# Design review: a minibinder against a Ktedonobacter phosphopantetheine-binding protein

The binder covered a largely helical surface of a phosphopantetheine-binding protein from Ktedonobacter. There, a patch of isoleucines and valines was bordered by acidic side chains, a few basic ones and exposed backbone.

Target sequence, possibly one domain of the protein: MAKDSGQATVSSRVYEILRPYAEGIALTPETHLSDDLNIDSIELVEVGVALEKEFSNKRFTITGLKSCPTVQDLVKLVEQTVAAEQVQSV

Starting binder, 68 residues: QARLTERQARKAAYRAYRAEYEELIDLVDQLGESPEARRYREELARILEENYDNPEAIREFRRELRRR

Co-folded model of the target and the binder:
Amino acid sequence: MAKDSGQATVSSRVYEILRPYAEGIALTPETHLSDDLNIDSIELVEVGVALEKEFSNKRFTITGLKSCPTVQDLVKLVEQTVAAEQVQSV
Amino acid sequence: QARLTERQARKAAYRAYRAEYEELIDLVDQLGESPEARRYREELARILEENYDNPEAIREFRRELRRR
Repeated sequence: MAKDSGQATVSSRVYEILRPYAEGIALTPETHLSDDLNIDSIELVEVGVALEKEFSNKRFTITGLKSCPTVQDLVKLVEQTVAAEQVQSV
Repeated sequence: QARLTERQARKAAYRAYRAEYEELIDLVDQLGESPEARRYREELARILEENYDNPEAIREFRRELRRR
């Protein structure tokens, strides 16, 4: 069984960052950050700082994070951000 | 569940000083993607963690951001 994917996916890393806010709530792509996890604007600052630490060469504005109502939306934002900088690694 | 109690206290402080916190968020976001902006986002998170009910710390940070 090939369970070694080589490295954590963007999705899995975002889920781990959200896990402290999801006390007892299932984290699914459809989970709402505000309605289900009770994450407010100031807590998105905390999430953004955690994302910047996890993806050290990337930046995440609070306004951008506010545009993400669900976990899936946040994952897509992070994936897009990571993909945009890979082109300039030289 | 001390972690949940602290989260609830921070959320209550956010509601009490909502206008101040939202202004700080806007000012920090205006700095964009620079390394300086990252440092200010980290400082804002630290204020929430350590000084969430201290309006003088909020006002001093706001003054620092405005001097830019």

The binder met this surface with two helices and the loop between them. Each step made substitutions in the current lead, the best design up to that point, and was judged against it. All structures here were computed rather than measured, as was every gain, loss or lack of change.

## Step 1: E33->A

Binder loop residue E33, which lay against target R59, became alanine. Predicted binding was essentially unchanged, and the starting design remained the current lead. A33 only grazed target R59 and T61, suggesting that the glutamate had added little.

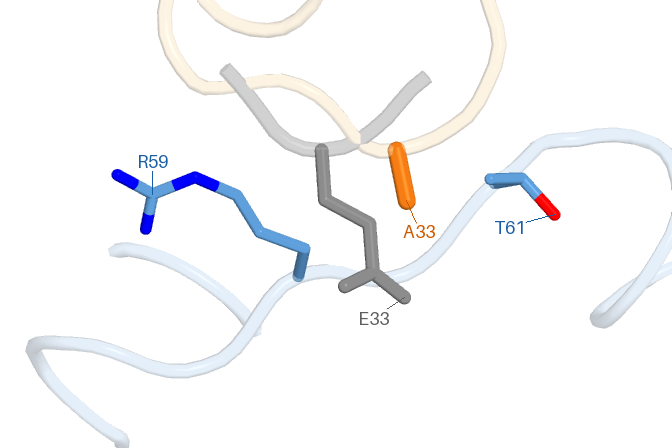
E33->A beside target R59 and T61, with the old side chain gray, the new one orange and target residues blue. The close-ups each come from a single predicted structure, whose polar contacts are dashed; a bond that most other predictions lack is treated as absent in the text.

## Step 2: D29->N and L44->M

In the binder's first helix, D29 hydrogen-bonded to target T63 and the backbone of I62 and T63. In its second, L44 touched target I42 and V45. The pair reduced predicted binding and was dropped. The pose shifted, N29 made a backbone hydrogen bond with target R59 instead, and M44 retained only V45. Either substitution could have caused the shift.

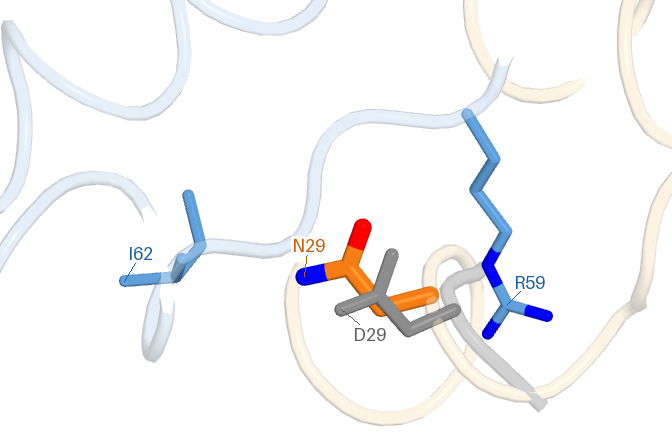
D29->N near target R59 and I62, with the old binder laid onto the new pose.

## Step 3: I25->H and D29->Q

Binder I25 sat against target S41, I42, V45 and I62, one helical turn from D29 and its bonds to target I62 and T63. Predicted binding was reduced, and neither substitution was kept. The variant could not be placed reliably. A polar ring may have suited the hydrophobic patch poorly, or glutamine may have been too long for the original bonds.

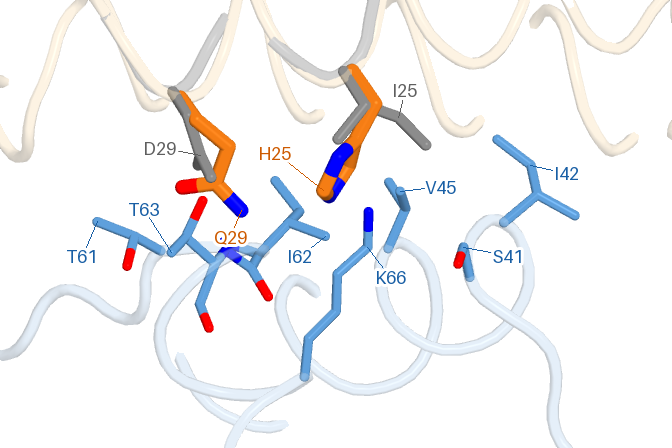
I25->H and D29->Q laid onto the earlier pose, near target I42, V45, I62 and T63.

## Step 4: R7->Q and K11->R

Early in the binder's first helix, R7 and K11 both bonded to target E43 and the N38 backbone. R7 also reached the target's L37 backbone, and K11 its D40. These substitutions reduced predicted binding and were discarded. Q7 made no lasting contact and R11 kept only the E43 salt bridge, so the thinner polar network was the likely cost.

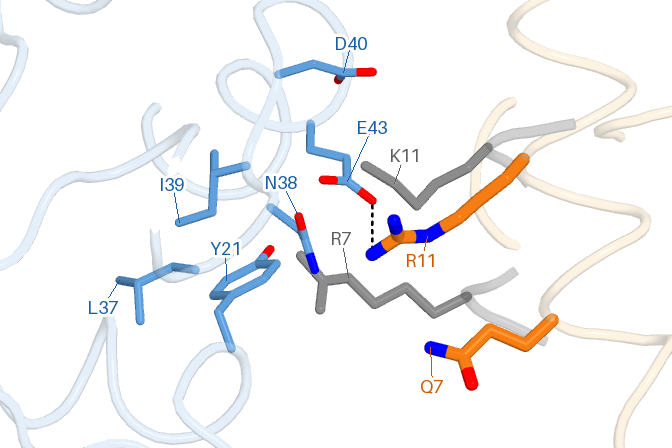
R7->Q and K11->R facing target L37, N38, D40 and E43.

## Step 5: Y14->F and L48->F

Binder Y14, in the first helix, rested on target D40 and I42, while L48, in the second, met target I42 and E46. Predicted binding was greatly improved, making this the current lead. F14 kept the same partners and F48 added target E43, although binder R10 lost its salt bridge to E46. The two nonpolar rings probably enclosed I42 better, but their shares of the gain were not separated.

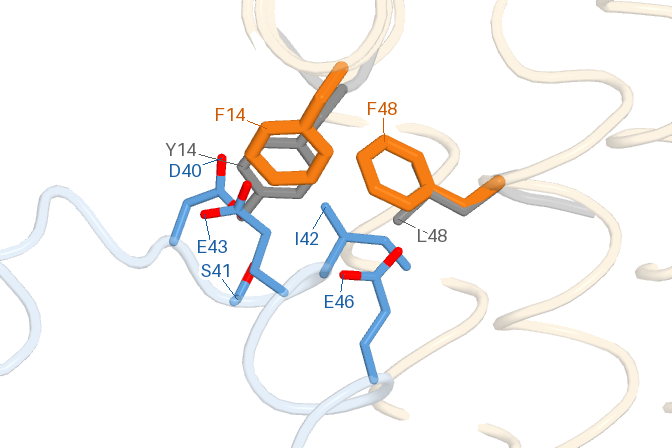
Y14->F and L48->F around target D40, I42, E43 and E46.

## Step 6: R38->G and F48->L

In the binder's second helix, R38 leaned on target E52 and R59, and F48 covered target I42, E43 and E46. With both replaced, predicted binding was reduced, so the current lead stood. G38 scarcely reached E52, and L48 touched I42 and V45. Lost packing at either site could explain the result, as could glycine's tendency to loosen helices.

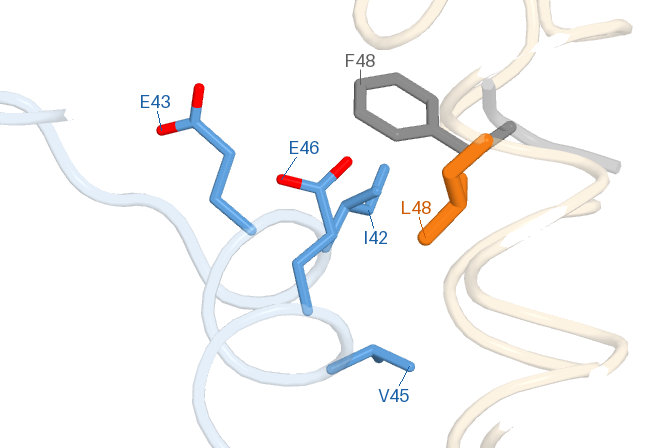
F48->L beside target I42, E43, V45 and E46.

## Step 7: E22->F

Binder E22, in the first helix, made a hydrogen bond to target S41 and a salt bridge to K66. Phenylalanine sharply reduced predicted binding and was rejected. No dependable pose emerged. The ring could supply neither polar interaction and may also have crowded the site.

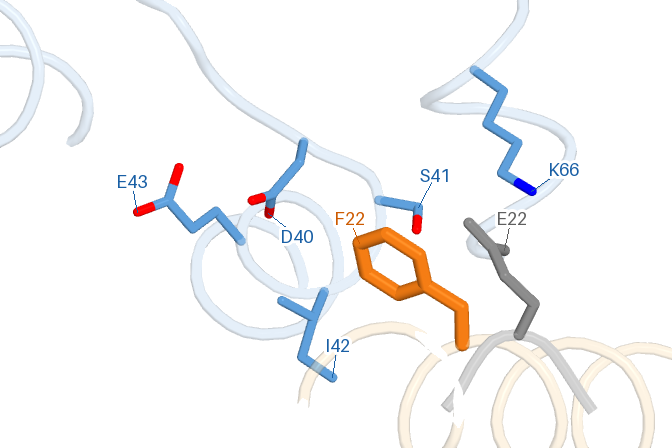
E22->F laid onto the earlier pose, near target S41, I42 and K66.

## Step 8: R7->V and R41->E

Binder R7 engaged target Y21, E43 and the L37 and N38 backbone, while R41, in the second helix, paired with target E52. Predicted binding was greatly reduced, and both arginines stayed. The variant's placement was uncertain. Plausibly, two salt bridges had gone and E41 was repelled by E52.

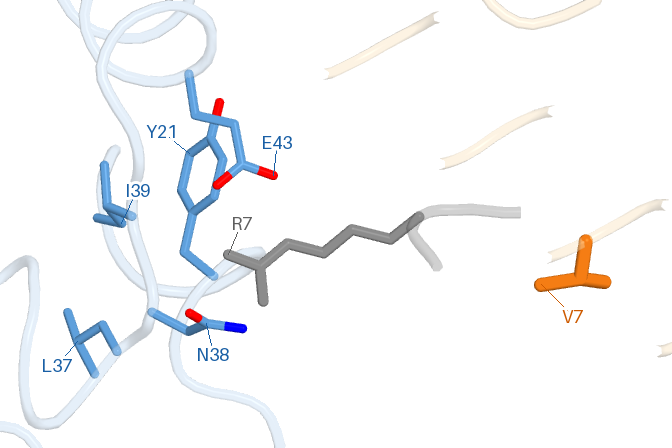
R7->V laid onto the earlier pose, near target Y21, L37, N38 and E43.

## Step 9: E42->Q

Binder E42, in the second helix, lay against target V49. Glutamine left predicted binding about unchanged and was not adopted. Q42 made the same contact, which suggested that charge mattered little here.

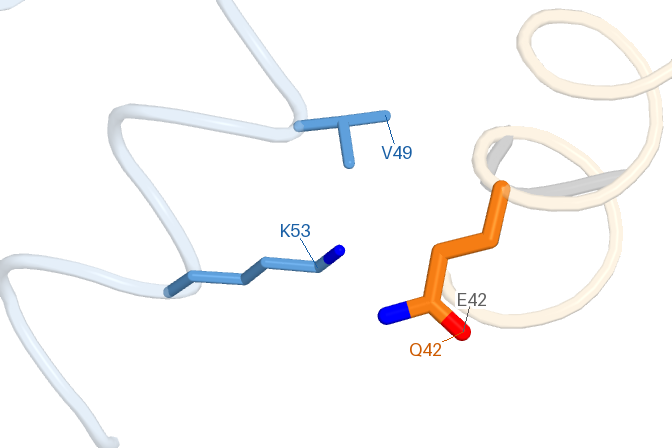
E42->Q beside target V49 and K53.

## Step 10: L24->I and P35->E

Binder L24, in the first helix, had no persistent target contact, and P35, early in the second, just brushed target R59. Predicted binding was improved, and both substitutions entered the current lead. Neither new residue touched the target consistently, so contacts did not explain the gain.

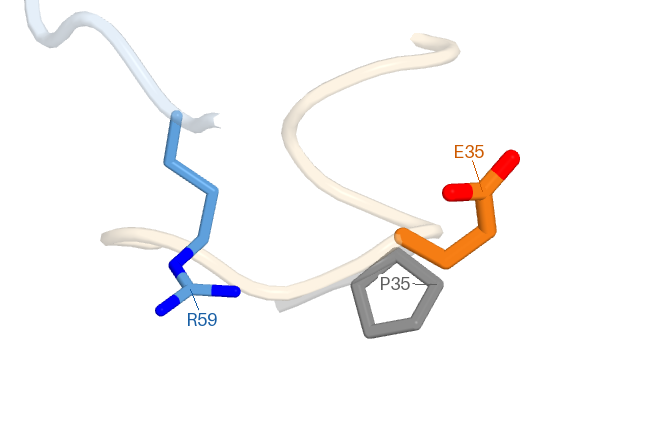
P35->E near target R59.

## Step 11: F48->M

Binder F48 now rested on target I42 and E46. Methionine reduced predicted binding, so phenylalanine stayed. M48 reached only I42, and binder E22 lost its hydrogen bond to target S41. A broad, rigid ring apparently covered this surface better than a flexible chain.

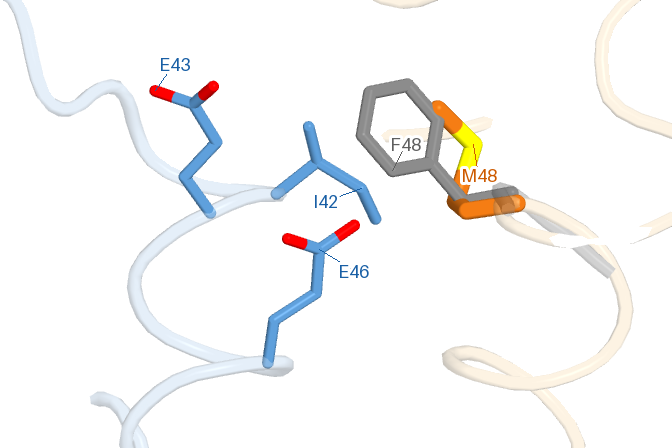
F48->M beside target I42, E43 and E46.

## Step 12: L44->F and F48->L

This pair exchanged binder L44, which touched target I42 and V45, with F48, which touched I42 and E46. Predicted binding was strongly reduced, and the exchange was abandoned. F44 met only V45, L48 met I42 and V45, and binder I25 lost I42. Moving the ring by one turn probably disturbed the fit around I42.

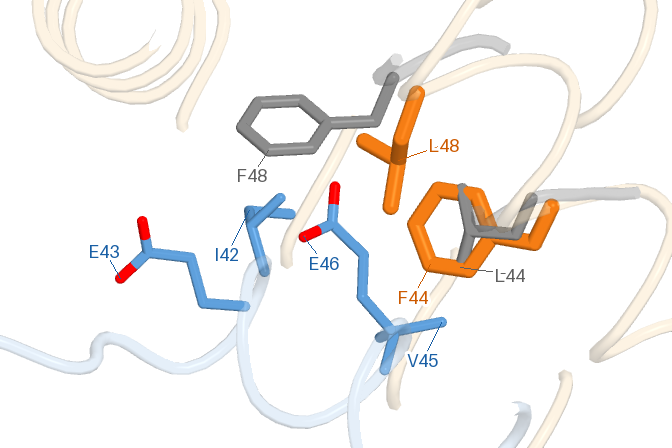
L44->F and F48->L facing target I42, E43, V45 and E46.

## Step 13: Y17->H and E33->A

Binder Y17, in the first helix, had no regular target partner. E33 by now held target R59 through packing, a salt bridge and a backbone hydrogen bond. Together the substitutions improved predicted binding and were carried forward. H17 found no partner either, and A33 kept only the packing, leaving the gain unexplained. E33->A had been neutral in step 1, but in a different background, so H17 could not take sole credit.

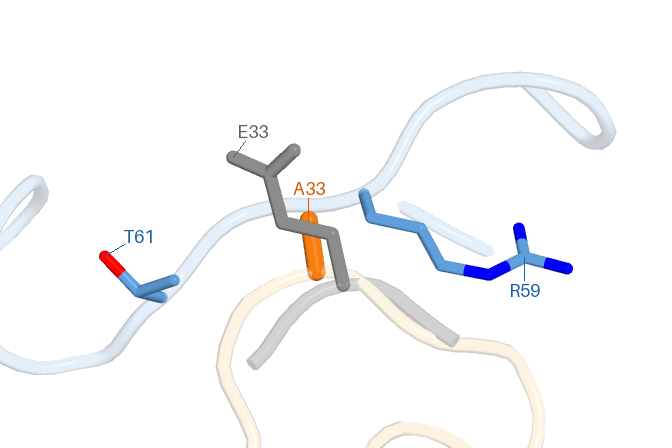
E33->A beside target R59 and T61.

## Step 14: R41->K

Binder R41 paired with target E52 and touched I62, but sat near the target's positively charged R59. With lysine, predicted binding was improved, giving a new current lead. K41 kept E52 and I62, added packing on target V45 and hydrogen-bonded to the F60 backbone. Its smaller charged group likely fitted better while avoiding repulsion from R59.

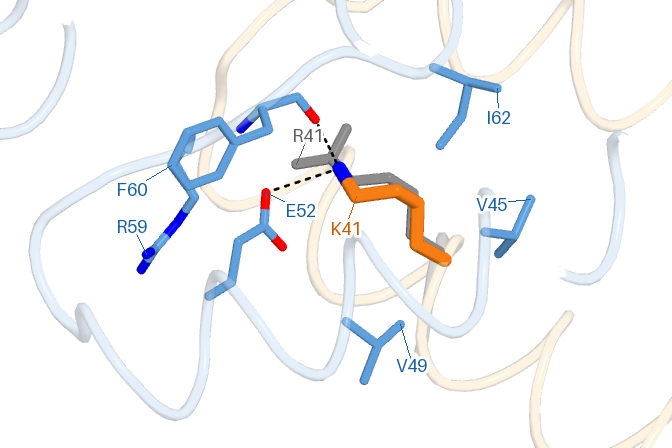
R41->K among target V45, E52, R59, F60 and I62.

## Step 15: D29->N

Binder D29 lay along target T61, I62 and T63, hydrogen-bonding to the last two. Predicted binding was effectively unchanged, and aspartate was retained. N29 lost T61 but preserved the hydrogen bonds, so shape seemed more important than charge. In hindsight, this pointed to L44->M or the earlier background as the trouble in step 2.

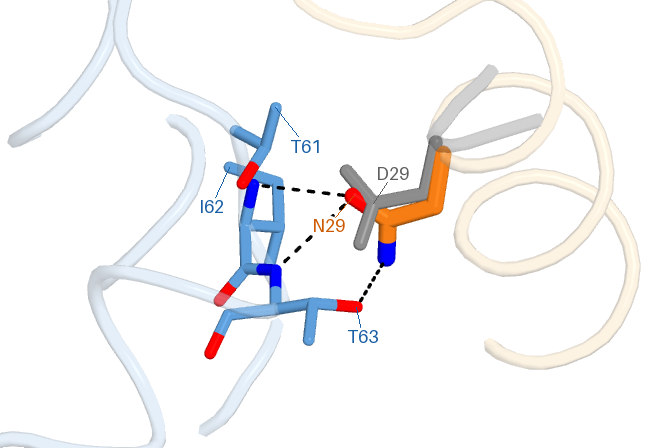
D29->N beside target T61, I62 and T63.

## Step 16: D29->F

The same binder aspartate, bonded to target I62 and T63, became phenylalanine. Predicted binding was heavily reduced, and the current lead held. F29 merely rested on T63, while binder I25 lost target I62 and binder K41 lost the F60 backbone. Replacing a hydrogen-bonding anchor with bulk probably loosened the neighbouring contacts too.

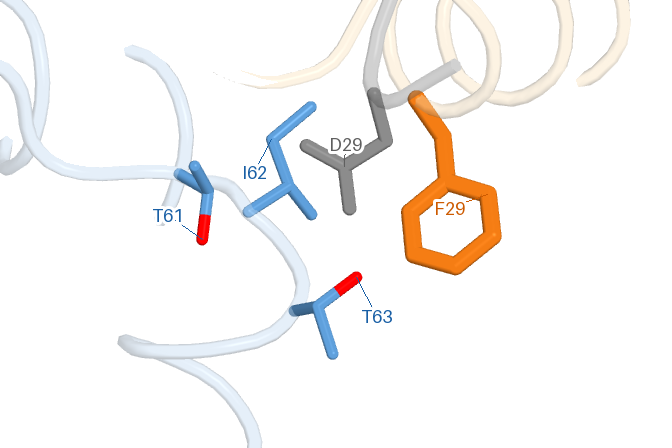
D29->F beside target T61, I62 and T63.

## Step 17: K41->V and E49->Q

Binder K41 contacted target V45, E52, F60 and I62, while E49, further along the second helix, lay against the like-charged target E46. Predicted binding was reduced, and the pair was set aside. Q49 gained a hydrogen bond to E46, but V41 only skimmed target V45 and V49. Losing lysine's contacts likely outweighed any relief of repulsion.

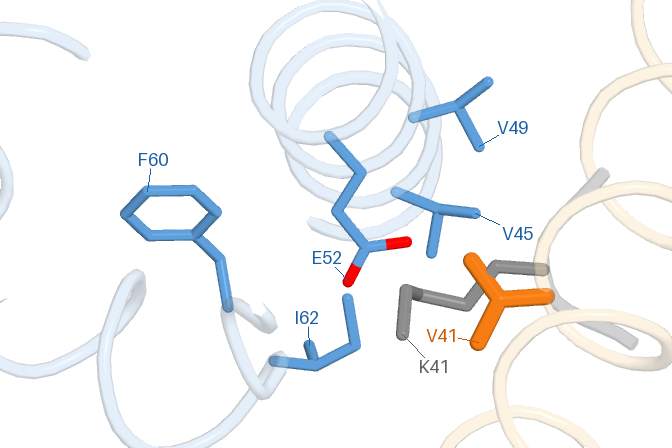
K41->V among target V45, V49, E52, F60 and I62.

## The final design and what the target favored

The best design came from step 14 and carried Y14->F, Y17->H, L24->I, E33->A, P35->E, R41->K and L48->F. Its interface was modelled with confidence, and predicted binding was greatly improved over the start.

Final binder: QARLTERQARKAAFRAHRAEYEEIIDLVDQLGASEEARRYKEELARIFEENYDNPEAIREFRRELRRR

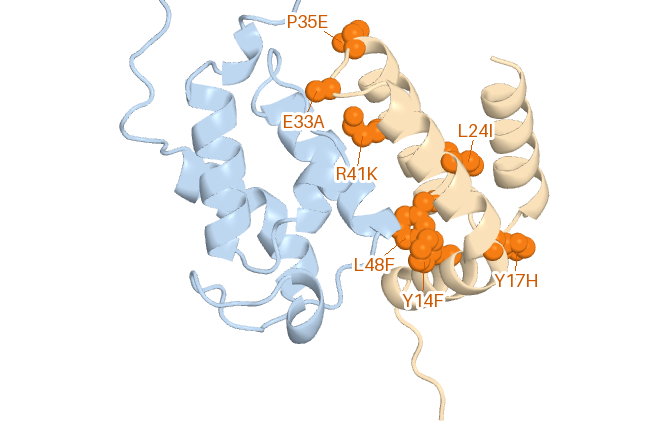
The final complex, with the target pale blue, the binder pale orange and side chains that differ from the start as orange spheres.

The predictions favored a hydrophobic centre over target I42, V45 and I62, formed by binder F14, I25, L44 and F48. Position 48 preferred phenylalanine to methionine, while the other three were changed only in pairs.

Around that centre, they favored specific polar partners. Binder R7 and K11 served target D40, E43 and nearby backbone, E22 served target S41 and K66, and lysine at 41 served target E52 and the F60 backbone. Binder position 29 suited a short hydrogen-bond acceptor, aspartate or asparagine, against target I62 and T63. Binder positions 33 and 42 tolerated losing their charge.

The predictions argued against phenylalanine at binder positions 22 and 29, and against moving the ring from 48 to 44. On the less direct evidence of paired substitutions, they also disfavored removing the basic side chains at 7, 38 and 41.